Client: The target is an MPN domain-containing protein from Gammaproteobacteria, possibly one domain of a longer chain. The binder is a nanobody of 119 residues. Both are numbered sequentially along the chains shown here.
Target sequence: MNLLRPRIALLEYEVFMVVFLDSQHKVIAIEEMFRGSISSASVYPREVAKAVLMHNAVAVIFAHNHPSGQTDPSLADKDITHALMNALSLFDVRVLDHFIFGAGPTVSMAERGML
Starting nanobody: QVQLVESGGGLVQAGGSLRLSCAASGSIGSLNDMGWYRQAPGKQRELVAAISDDGETGYADSVKGRFTISRDNAKNTVYLQMNSLKPGDTAVYYCNLDNVPYFRLKHYWGQGTQVTVSS

Computed backbone of the complex, before any changes:
Amino acid sequence: MNLLRPRIALLEYEVFMVVFLDSQHKVIAIEEMFRGSISSASVYPREVAKAVLMHNAVAVIFAHNHPSGQTDPSLADKDITHALMNALSLFDVRVLDHFIFGAGPTVSMAERGML
Amino acid sequence: QVQLVESGGGLVQAGGSLRLSCAASGSIGSLNDMGWYRQAPGKQRELVAAISDDGETGYADSVKGRFTISRDNAKNTVYLQMNSLKPGDTAVYYCNLDNVPYFRLKHYWGQGTQVTVSS
């Protein structure tokens, strides 16, 4: 399920996607969970946790796009990621990565040491 | 590990067409998407179009309706059909393959091919 770049990289608005994974590293589902400015005020850990439990996921990958085109993670991106990691740790759900898409090359926050 | 070879660039008059090709070889895997980026002098490299291994596509607004990306998975080749070309499309076009084996992102780039659109 590597379809995110064609789907979201060039949108003129922000979307926040969650990839839900099972214990065998298989993708269970990919959902657009939030739309609009992506910040701690617009991304709700409660809703992510509910979706994780609904899918029986044991791990997730996050992704969102930057309409500006640049793909370097912002401070807000780091804050959101850590808030979600903290919330999901209560359910032993691991956040594997957060991908940033845009007109620039795709960025992995895990590869950047930001998780 | 993966090599990308672009072809099809050149000089064309405004309103004309070109078709870019990019052949991928090496250890490509089945979980990838491919795309075309372009870079004009003094500007940053920007994604023009992308296509997944199952054929889902995305386009920059500046090229929608004029450019079409396609791929032949048997040949591991991606194409960019560029119609109704404008001087603003003048750039070096780079083929890219993004591969996420075991959820680890790998970027592969071609050498680029020049497209020049004269008015």
What does the binder face on this target?

Consultant: MPN domains are best known from enzymes that remove ubiquitin from proteins. The modelled site combines the target's first dozen residues with strand and loop residues beside them. The target's R5 and R7 supply positive charge, and its L3, L4, L10, L21, I61 and F99 offer greasy surface. The loop from G102 to S108 adds P105, T106 and exposed backbone.

In the starting design, the nanobody's CDR1 and CDR2 lie along the target's first segment. D33 and D98 pair with R5, while E56 lies against R7. In CDR3, F103 covers L21 and I61, L105 covers F99 and T106, and H107 sits on P105 and T106. Every structure and every effect on binding described here is a computed estimate, and no experiment has tested any of them.

Client: The first round is S52L/E56V/H107N. What do those residues do beforehand?

Consultant: In CDR2, S52 lightly grazes the target's L3 and P6, and E56 rests on R7. In CDR3, H107 covers P105 and T106, and its side chain hydrogen-bonds to T106's backbone. Predicted binding is far weaker with the trio, so the starting design remains the current lead. The model offers no trustworthy placement, hence no new contacts to read. Losing E56's negative charge beside a basic R7 may contribute, but the three substitutions are not separated.

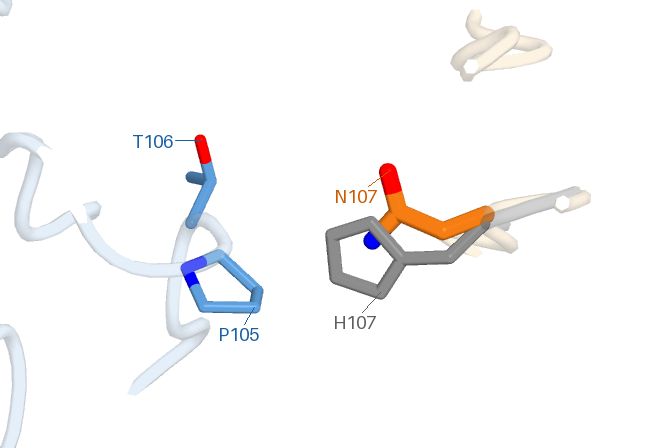
Close-up of H107N laid onto the earlier design's pose, near the target's P105 and T106, with the old side chain gray, the new one orange and the target blue. Here and below, any dashes link polar atoms that lie close in one sampled model; the text follows the consensus of the predictions, so the two can differ.

Client: The next round is D54L/N96D/L105I, on the same lead.

Consultant: D54, in CDR2, only brushes the target's L3. N96, in CDR3, hydrogen-bonds to R5, and L105 lies against F99 and T106. The calculation strongly disfavors this combination, and the lead stays put. Again there is no reliable pose. The earlier contacts don't explain the size of the drop: L105I preserves greasy character, and N96D puts a negative charge near a positive one. No single substitution can be blamed.

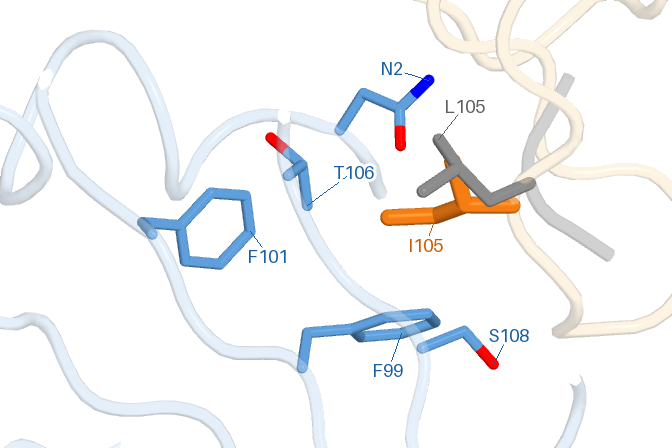
Close-up of L105I, with the target's F99, T106 and S108 among the residues drawn.

Client: What about L105V on its own?

Consultant: This isolates the CDR3 position whose leucine covers the target's F99 and T106. The variant underperforms the current lead badly in silico, and L105 is retained. No dependable arrangement emerges for V105. Valine is also hydrophobic but smaller, so it may cover too little of that surface. That is an inference, since there are no new contacts to check it against.

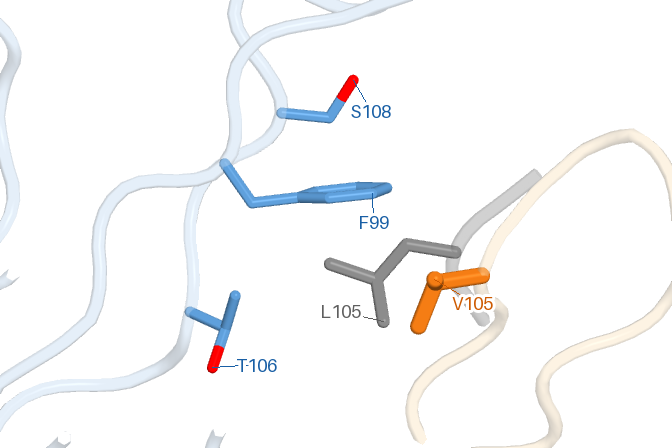
Close-up of L105V laid onto the earlier design's pose, beside the target's F99, T106 and S108.

Client: Then A50E/D53G/N96D, still on the starting design.

Consultant: A50, in CDR2, sits against the target's P6. Its CDR2 neighbor D53 has only slight contact with L3, and N96 hydrogen-bonds to R5 from CDR3. Together, the substitutions are predicted to diminish binding greatly, so none is kept. The model settles on no credible pose. A50E places a larger, charged side chain where a small one meets P6, which may be unfavorable, but its effect isn't isolated from the other two.

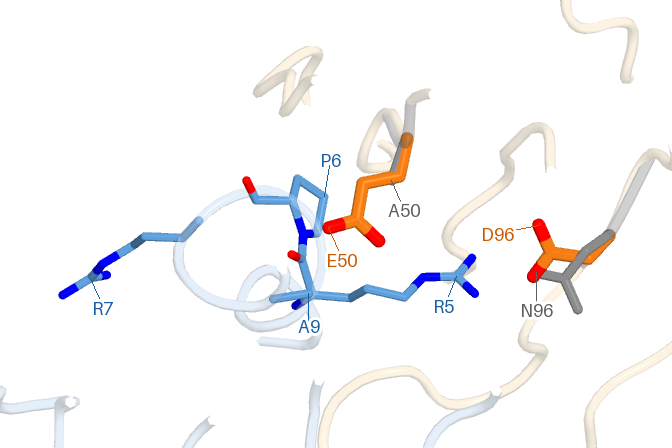
Close-up of A50E and N96D laid onto the earlier design's pose, with the target's R5, P6, R7 and A9.

Client: The next round is a single substitution, D98E.

Consultant: D98 is in CDR3, where it lies against the target's R5 and forms a salt bridge with it. Predicted binding is much stronger with glutamate, and D98E becomes the current lead. E98 keeps the contact and salt bridge with R5, and its side chain adds hydrogen bonds to both the backbone and side chain of T106. Glutamate carries the same charge on a longer side chain, which probably lets it serve both residues.

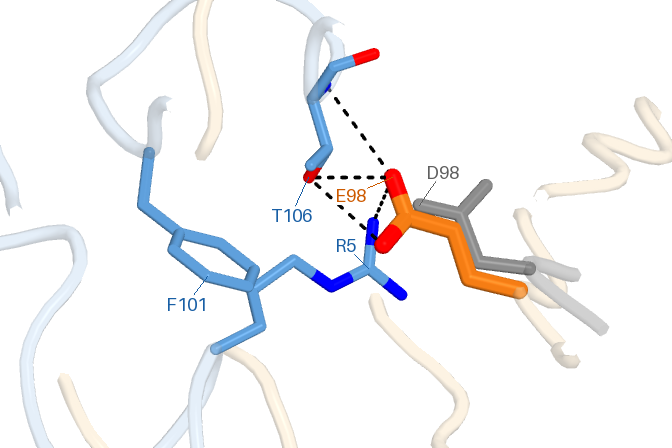
Close-up of D98E, with the target's R5, F101 and T106.

Client: On that new lead comes L31N/D33S/E56D.

Consultant: In CDR1, L31 makes slight contact with the target's N2, while D33 touches R5 and P6 and forms a salt bridge with R5. In CDR2, E56 contacts R7 and pairs with its charge. The trio outperforms the lead in silico, by a clear but not large margin, and all three substitutions carry forward.

N31 now rests on N2, and S33 on L4. D56 forms salt bridges with both R5 and R7, touches P6 and hydrogen-bonds to R7's backbone. Elsewhere, Y37 gains contact with G104 and F103 with L3. Y37 and N96 lose hydrogen bonds to R5, and L47 loses contact with it. An acid between two arginines is a plausible help, but the round cannot divide the credit.

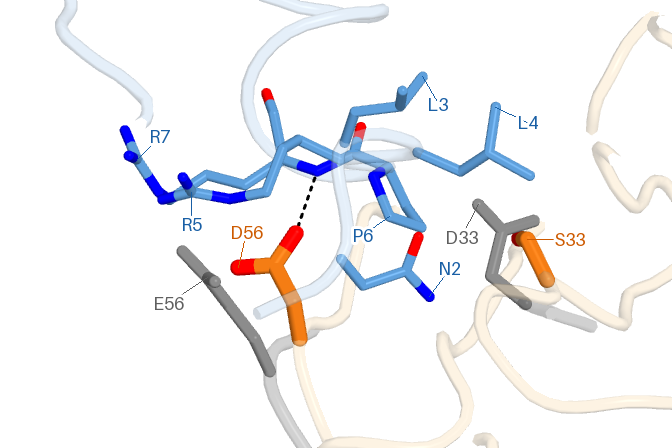
Close-up of D33S and E56D, with the target's L4, R5, P6 and R7 among the residues drawn.

Client: Now S52H/L105F/H107V, from the updated lead.

Consultant: S52 grazes the target's N2, L4 and P6. L105 now covers F99, T106, V107 and S108. H107 still contacts P105 and T106 and hydrogen-bonds to T106's backbone. The calculation disfavors the trio by a wide margin, and the lead is unchanged. There is no pose solid enough to interpret. Valine's side chain cannot replace the histidine's hydrogen bond, a possible contributor among three untangled changes.

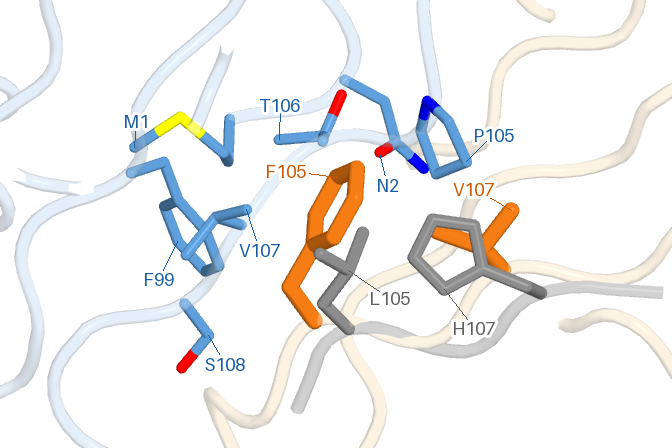
Close-up of L105F and H107V, with the target's F99, P105, T106 and V107 among the residues drawn.

Client: The following round changes only that histidine: H107F.

Consultant: H107 has the same CDR3 role as before, against the target's P105 and T106 with a hydrogen bond to T106's backbone. Predicted binding is far weaker with phenylalanine, so H107 stays. F107 keeps contact with P105 but loses T106 altogether.

In CDR1, N31's backbone gains a hydrogen bond to N2, and S33 gains hydrogen bonds to R5 through both backbone and side chain. In exchange, N32's backbone bond to N2, S33's contact with L4 and Y37's contact with G104 disappear. Phenylalanine is aromatic but its side chain cannot hydrogen-bond, which probably accounts for part of the loss.

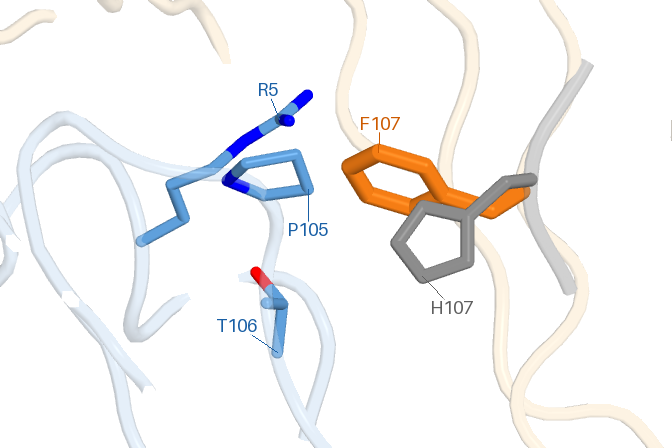
Close-up of H107F, with the target's R5, P105 and T106.

Client: Next is G58Y, at the end of CDR2.

Consultant: G58 has only light contact with the target's P6, R7 and L10. The substitution underperforms severely in silico, and the current lead keeps its glycine. The model gives no convincing position for Y58. A large aromatic side chain probably crowds a place where glycine has essentially none.

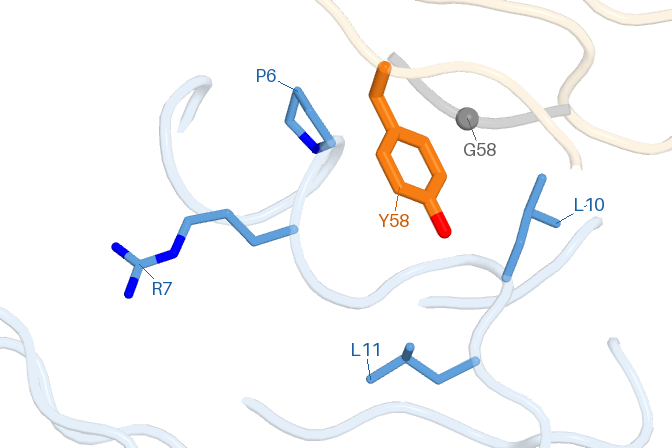
Close-up of G58Y, with the target's P6, R7, L10 and L11.

Client: Then D56S/L105F together.

Consultant: D56 bridges the target's R5 and R7, touches P6 and hydrogen-bonds to R7's backbone. L105 covers F99, T106, V107 and S108. The pair is predicted to diminish binding greatly, and neither substitution is adopted.

The binder moves to a different placement. S56 merely grazes P6, while F105 retains F99, T106 and S108 but not V107. Y37 gains a hydrogen bond to R5, S52 meets L3 and E98 touches R5. N31 loses N2, S33 loses L4, and E98 loses its bond to T106's backbone. Serine has no charge to pair with the arginines, a likely part of the problem, though L105F may share the blame.

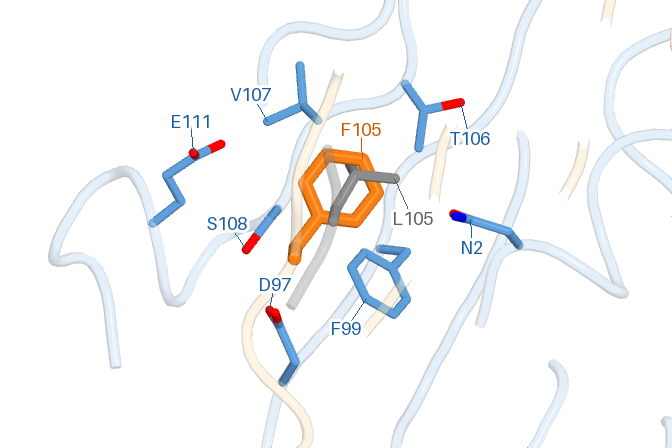
Close-up of L105F, with the target's F99, T106, V107 and S108 among the residues drawn.

Client: The next round tests H107Y.

Consultant: H107 still sits over the target's P105 and T106, with its side chain bonded to T106's backbone. The calculation strongly disfavors tyrosine here, so histidine remains in the lead. No trusted pose shows where Y107 would go. Tyrosine is aromatic and can hydrogen-bond, so those traits alone evidently don't suffice in the model. Its larger size may be the difficulty.

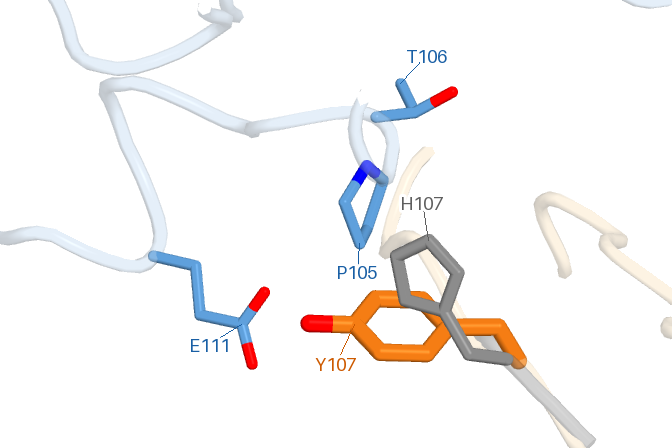
Close-up of H107Y, with the target's P105, T106 and E111.

Client: What of G58A/L105G?

Consultant: G58 lies lightly near the target's P6, R7 and L10, and L105 spans F99, T106, V107 and S108. Predicted binding drops sharply with this pair, and the lead stands. Its interface cannot be modelled with confidence. Glycine removes the whole greasy side chain that covers F99, a probable cause, although G58A is not tested separately.

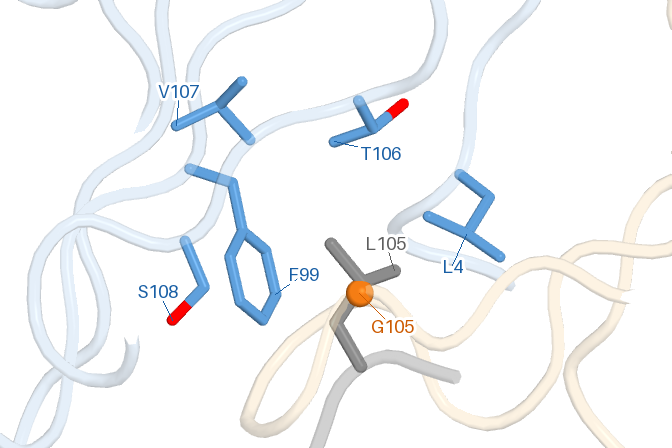
Close-up of L105G laid onto the earlier design's pose, with the target's L4, F99, T106, V107 and S108.

Client: The next round moves along CDR3 to V100L.

Consultant: V100 rests on the target's F99. Leucine is predicted to boost binding, a clear gain, and V100L joins the current lead. L100 still contacts F99 and now reaches L3 and L4 too. A larger hydrophobic side chain likely covers more of this greasy patch.

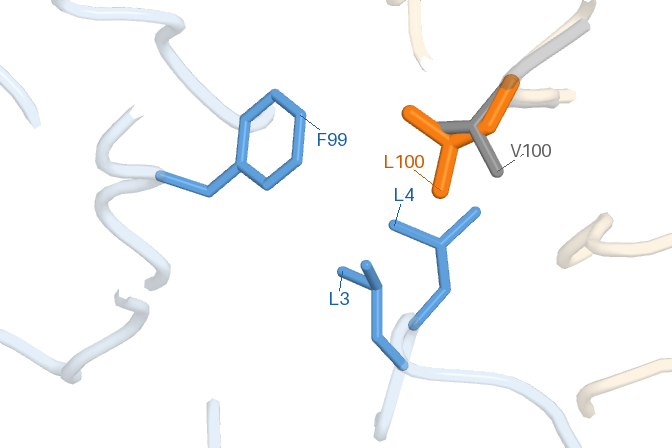
Close-up of V100L, with the target's L3, L4 and F99.

Client: Then I51R/D54E, both in CDR2.

Consultant: I51 scarcely meets the target's P6, and D54 makes faint contact with N2 and R5. The pair is favored by the calculation, again by a clear margin, and both substitutions are carried forward. R51 still only skims P6. E54 settles against M1 and N2, and its side chain hydrogen-bonds to their backbones. T57 loses a backbone-to-backbone hydrogen bond with R7. The longer acid's extra reach is a plausible reason, but I51R comes with it, so the credit stays shared.

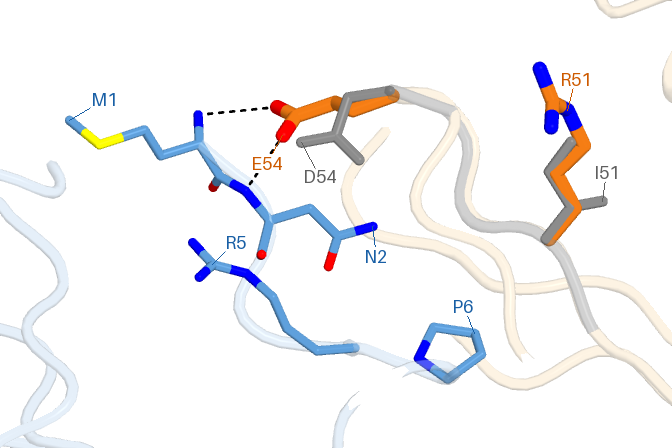
Close-up of I51R and D54E, with the target's M1, N2, R5 and P6.

Client: On this lead, the next substitution is S52R.

Consultant: S52 sits in CDR2 with light contact to the target's N2, L4 and P6. Arginine underperforms by a large margin in silico, and S52 is kept. No believable pose is available for R52. Its much larger side chain may not fit where serine just grazes the surface.

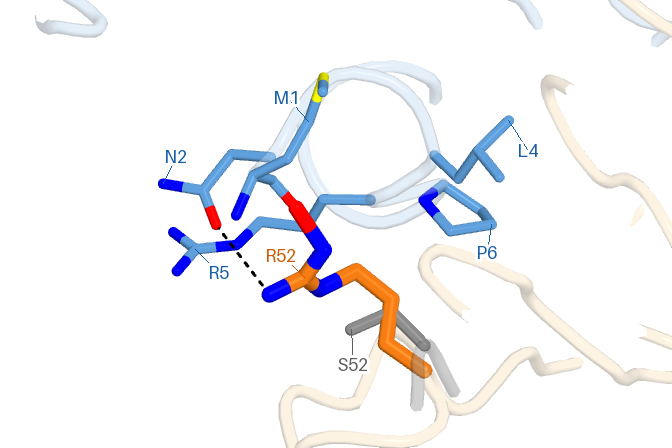
Close-up of S52R, with the target's M1, N2, L4, R5 and P6.

Client: Next come E54I/E98I.

Consultant: E54 contacts the target's M1 and N2 and hydrogen-bonds to their backbones. E98 touches T106 and hydrogen-bonds to its backbone and side chain. Predicted binding is far weaker with both replaced, so both glutamates remain. The model finds no secure placement. Isoleucine's side chain can make none of those hydrogen bonds, a likely reason, but the round doesn't show which loss matters more.

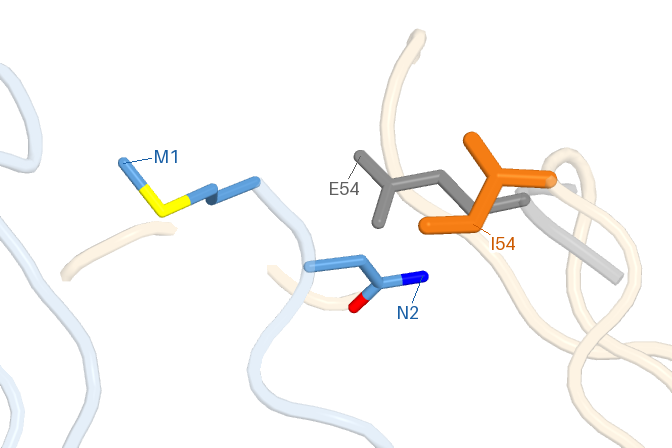
Close-up of E54I laid onto the earlier design's pose, with the target's M1 and N2.

Client: And T57E?

Consultant: T57, in CDR2, has only marginal contact with the target's P6 and R7. Predicted binding is essentially unchanged, and T57E is not carried forward. E57 has the same marginal contact with both residues. A side chain with so little contact probably has little influence, even when it gains a charge.

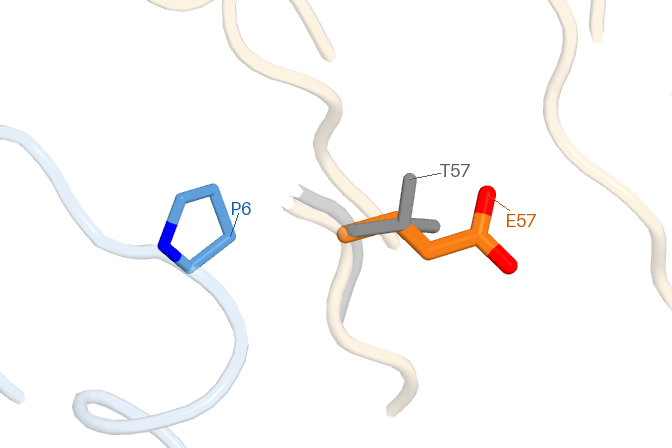
Close-up of T57E, with the target's P6.

Client: The next round is N32Q, in CDR1.

Consultant: N32 hydrogen-bonds to the target's N2 through its own backbone. Glutamine leaves the computed outcome about level, and the lead keeps N32. Q32 makes the same backbone bond. Since the side chain isn't the part making it, the swap plausibly costs little.

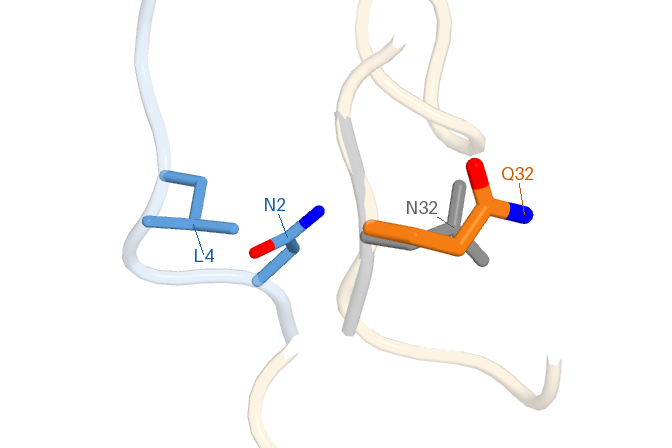
Close-up of N32Q, with the target's N2 and L4.

Client: Then L100D.

Consultant: L100 covers the target's L3, L4 and F99. Aspartate is predicted to diminish binding greatly, and L100 stays. D100 gives up all three of those contacts and touches M1 instead.

S33 gains hydrogen bonds to R5 through its backbone and side chain, and Y37 gains one as well. N32's backbone bond to N2, S33's contact with L4 and Y37's bond to G104's backbone are lost. A charged side chain is a poor match for a greasy patch, the likeliest reason.

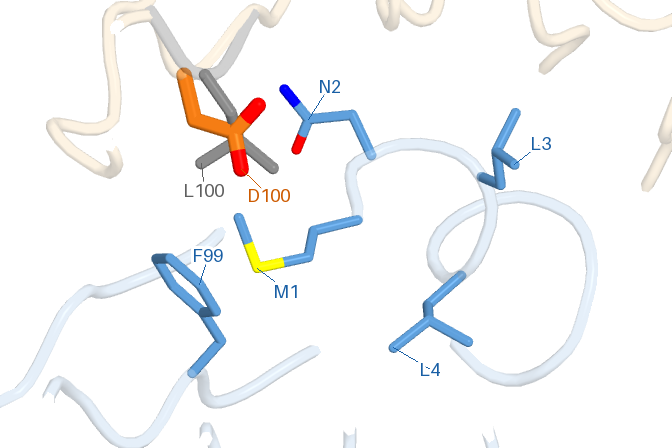
Close-up of L100D, with the target's M1, L3, L4 and F99 among the residues drawn.

Client: Which design finishes as the overall best?

Consultant: It is the lead carrying L31N, D33S, I51R, D54E, E56D, D98E and V100L. Its predicted binding is far stronger than the starting design's, and its modelled interface is confident.
Final nanobody: QVQLVESGGGLVQAGGSLRLSCAASGSIGSNNSMGWYRQAPGKQRELVAARSDEGDTGYADSVKGRFTISRDNAKNTVYLQMNSLKPGDTAVYYCNLENLPYFRLKHYWGQGTQVTVSS

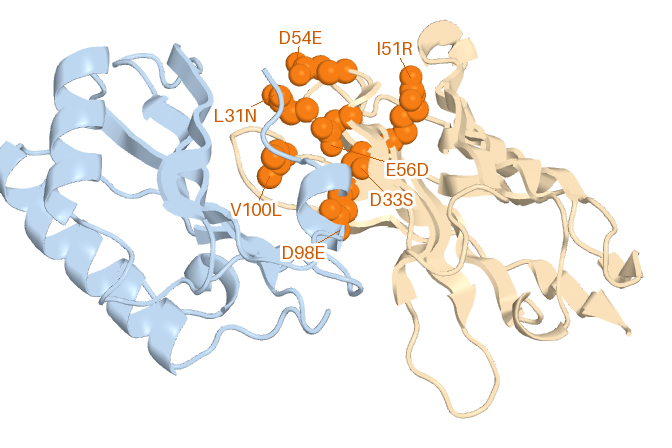
The whole final complex, target pale blue and binder pale orange, with the side chains that differ from the start as orange spheres.

Client: So what does this target want from a binder?

Consultant: In CDR3, the predictions favor leucine at 105, over the target's F99 and T106. Valine fails alone, while isoleucine, phenylalanine and glycine fail only in company. They favor histidine at 107, against P105 and T106: phenylalanine and tyrosine each fail alone, asparagine and valine in combinations. Position 100 wants a greasy side chain for L3, L4 and F99, with leucine ahead of valine and aspartate far behind. Position 98 wants glutamate, which outdoes aspartate by reaching T106.

In CDR2, the predictions favor an acid at 56, near R5 and R7, and glutamate at 54, by the backbones of M1 and N2. Both lessons rest on combined changes. Small residues suit 52 and 58, where arginine and tyrosine respectively fail alone. Alanine at 50 fits against P6, though its only replacement, glutamate, comes with other changes. In CDR1, N31 and S33 belong to a favorable trio, without separate proof.

Positions 32 and 57 tolerate the one swap tried at each. F103, on L3, L21, H25, V27 and I61, and L47, bonded through its backbone to A103, look important but are never varied. D61 sits near the target's E12, a like-charge pairing that might be worth relieving, also untested.

What the predictions advise against is bulk at 52 or 58, charge at 100, and loss of the acids facing the arginines and T106.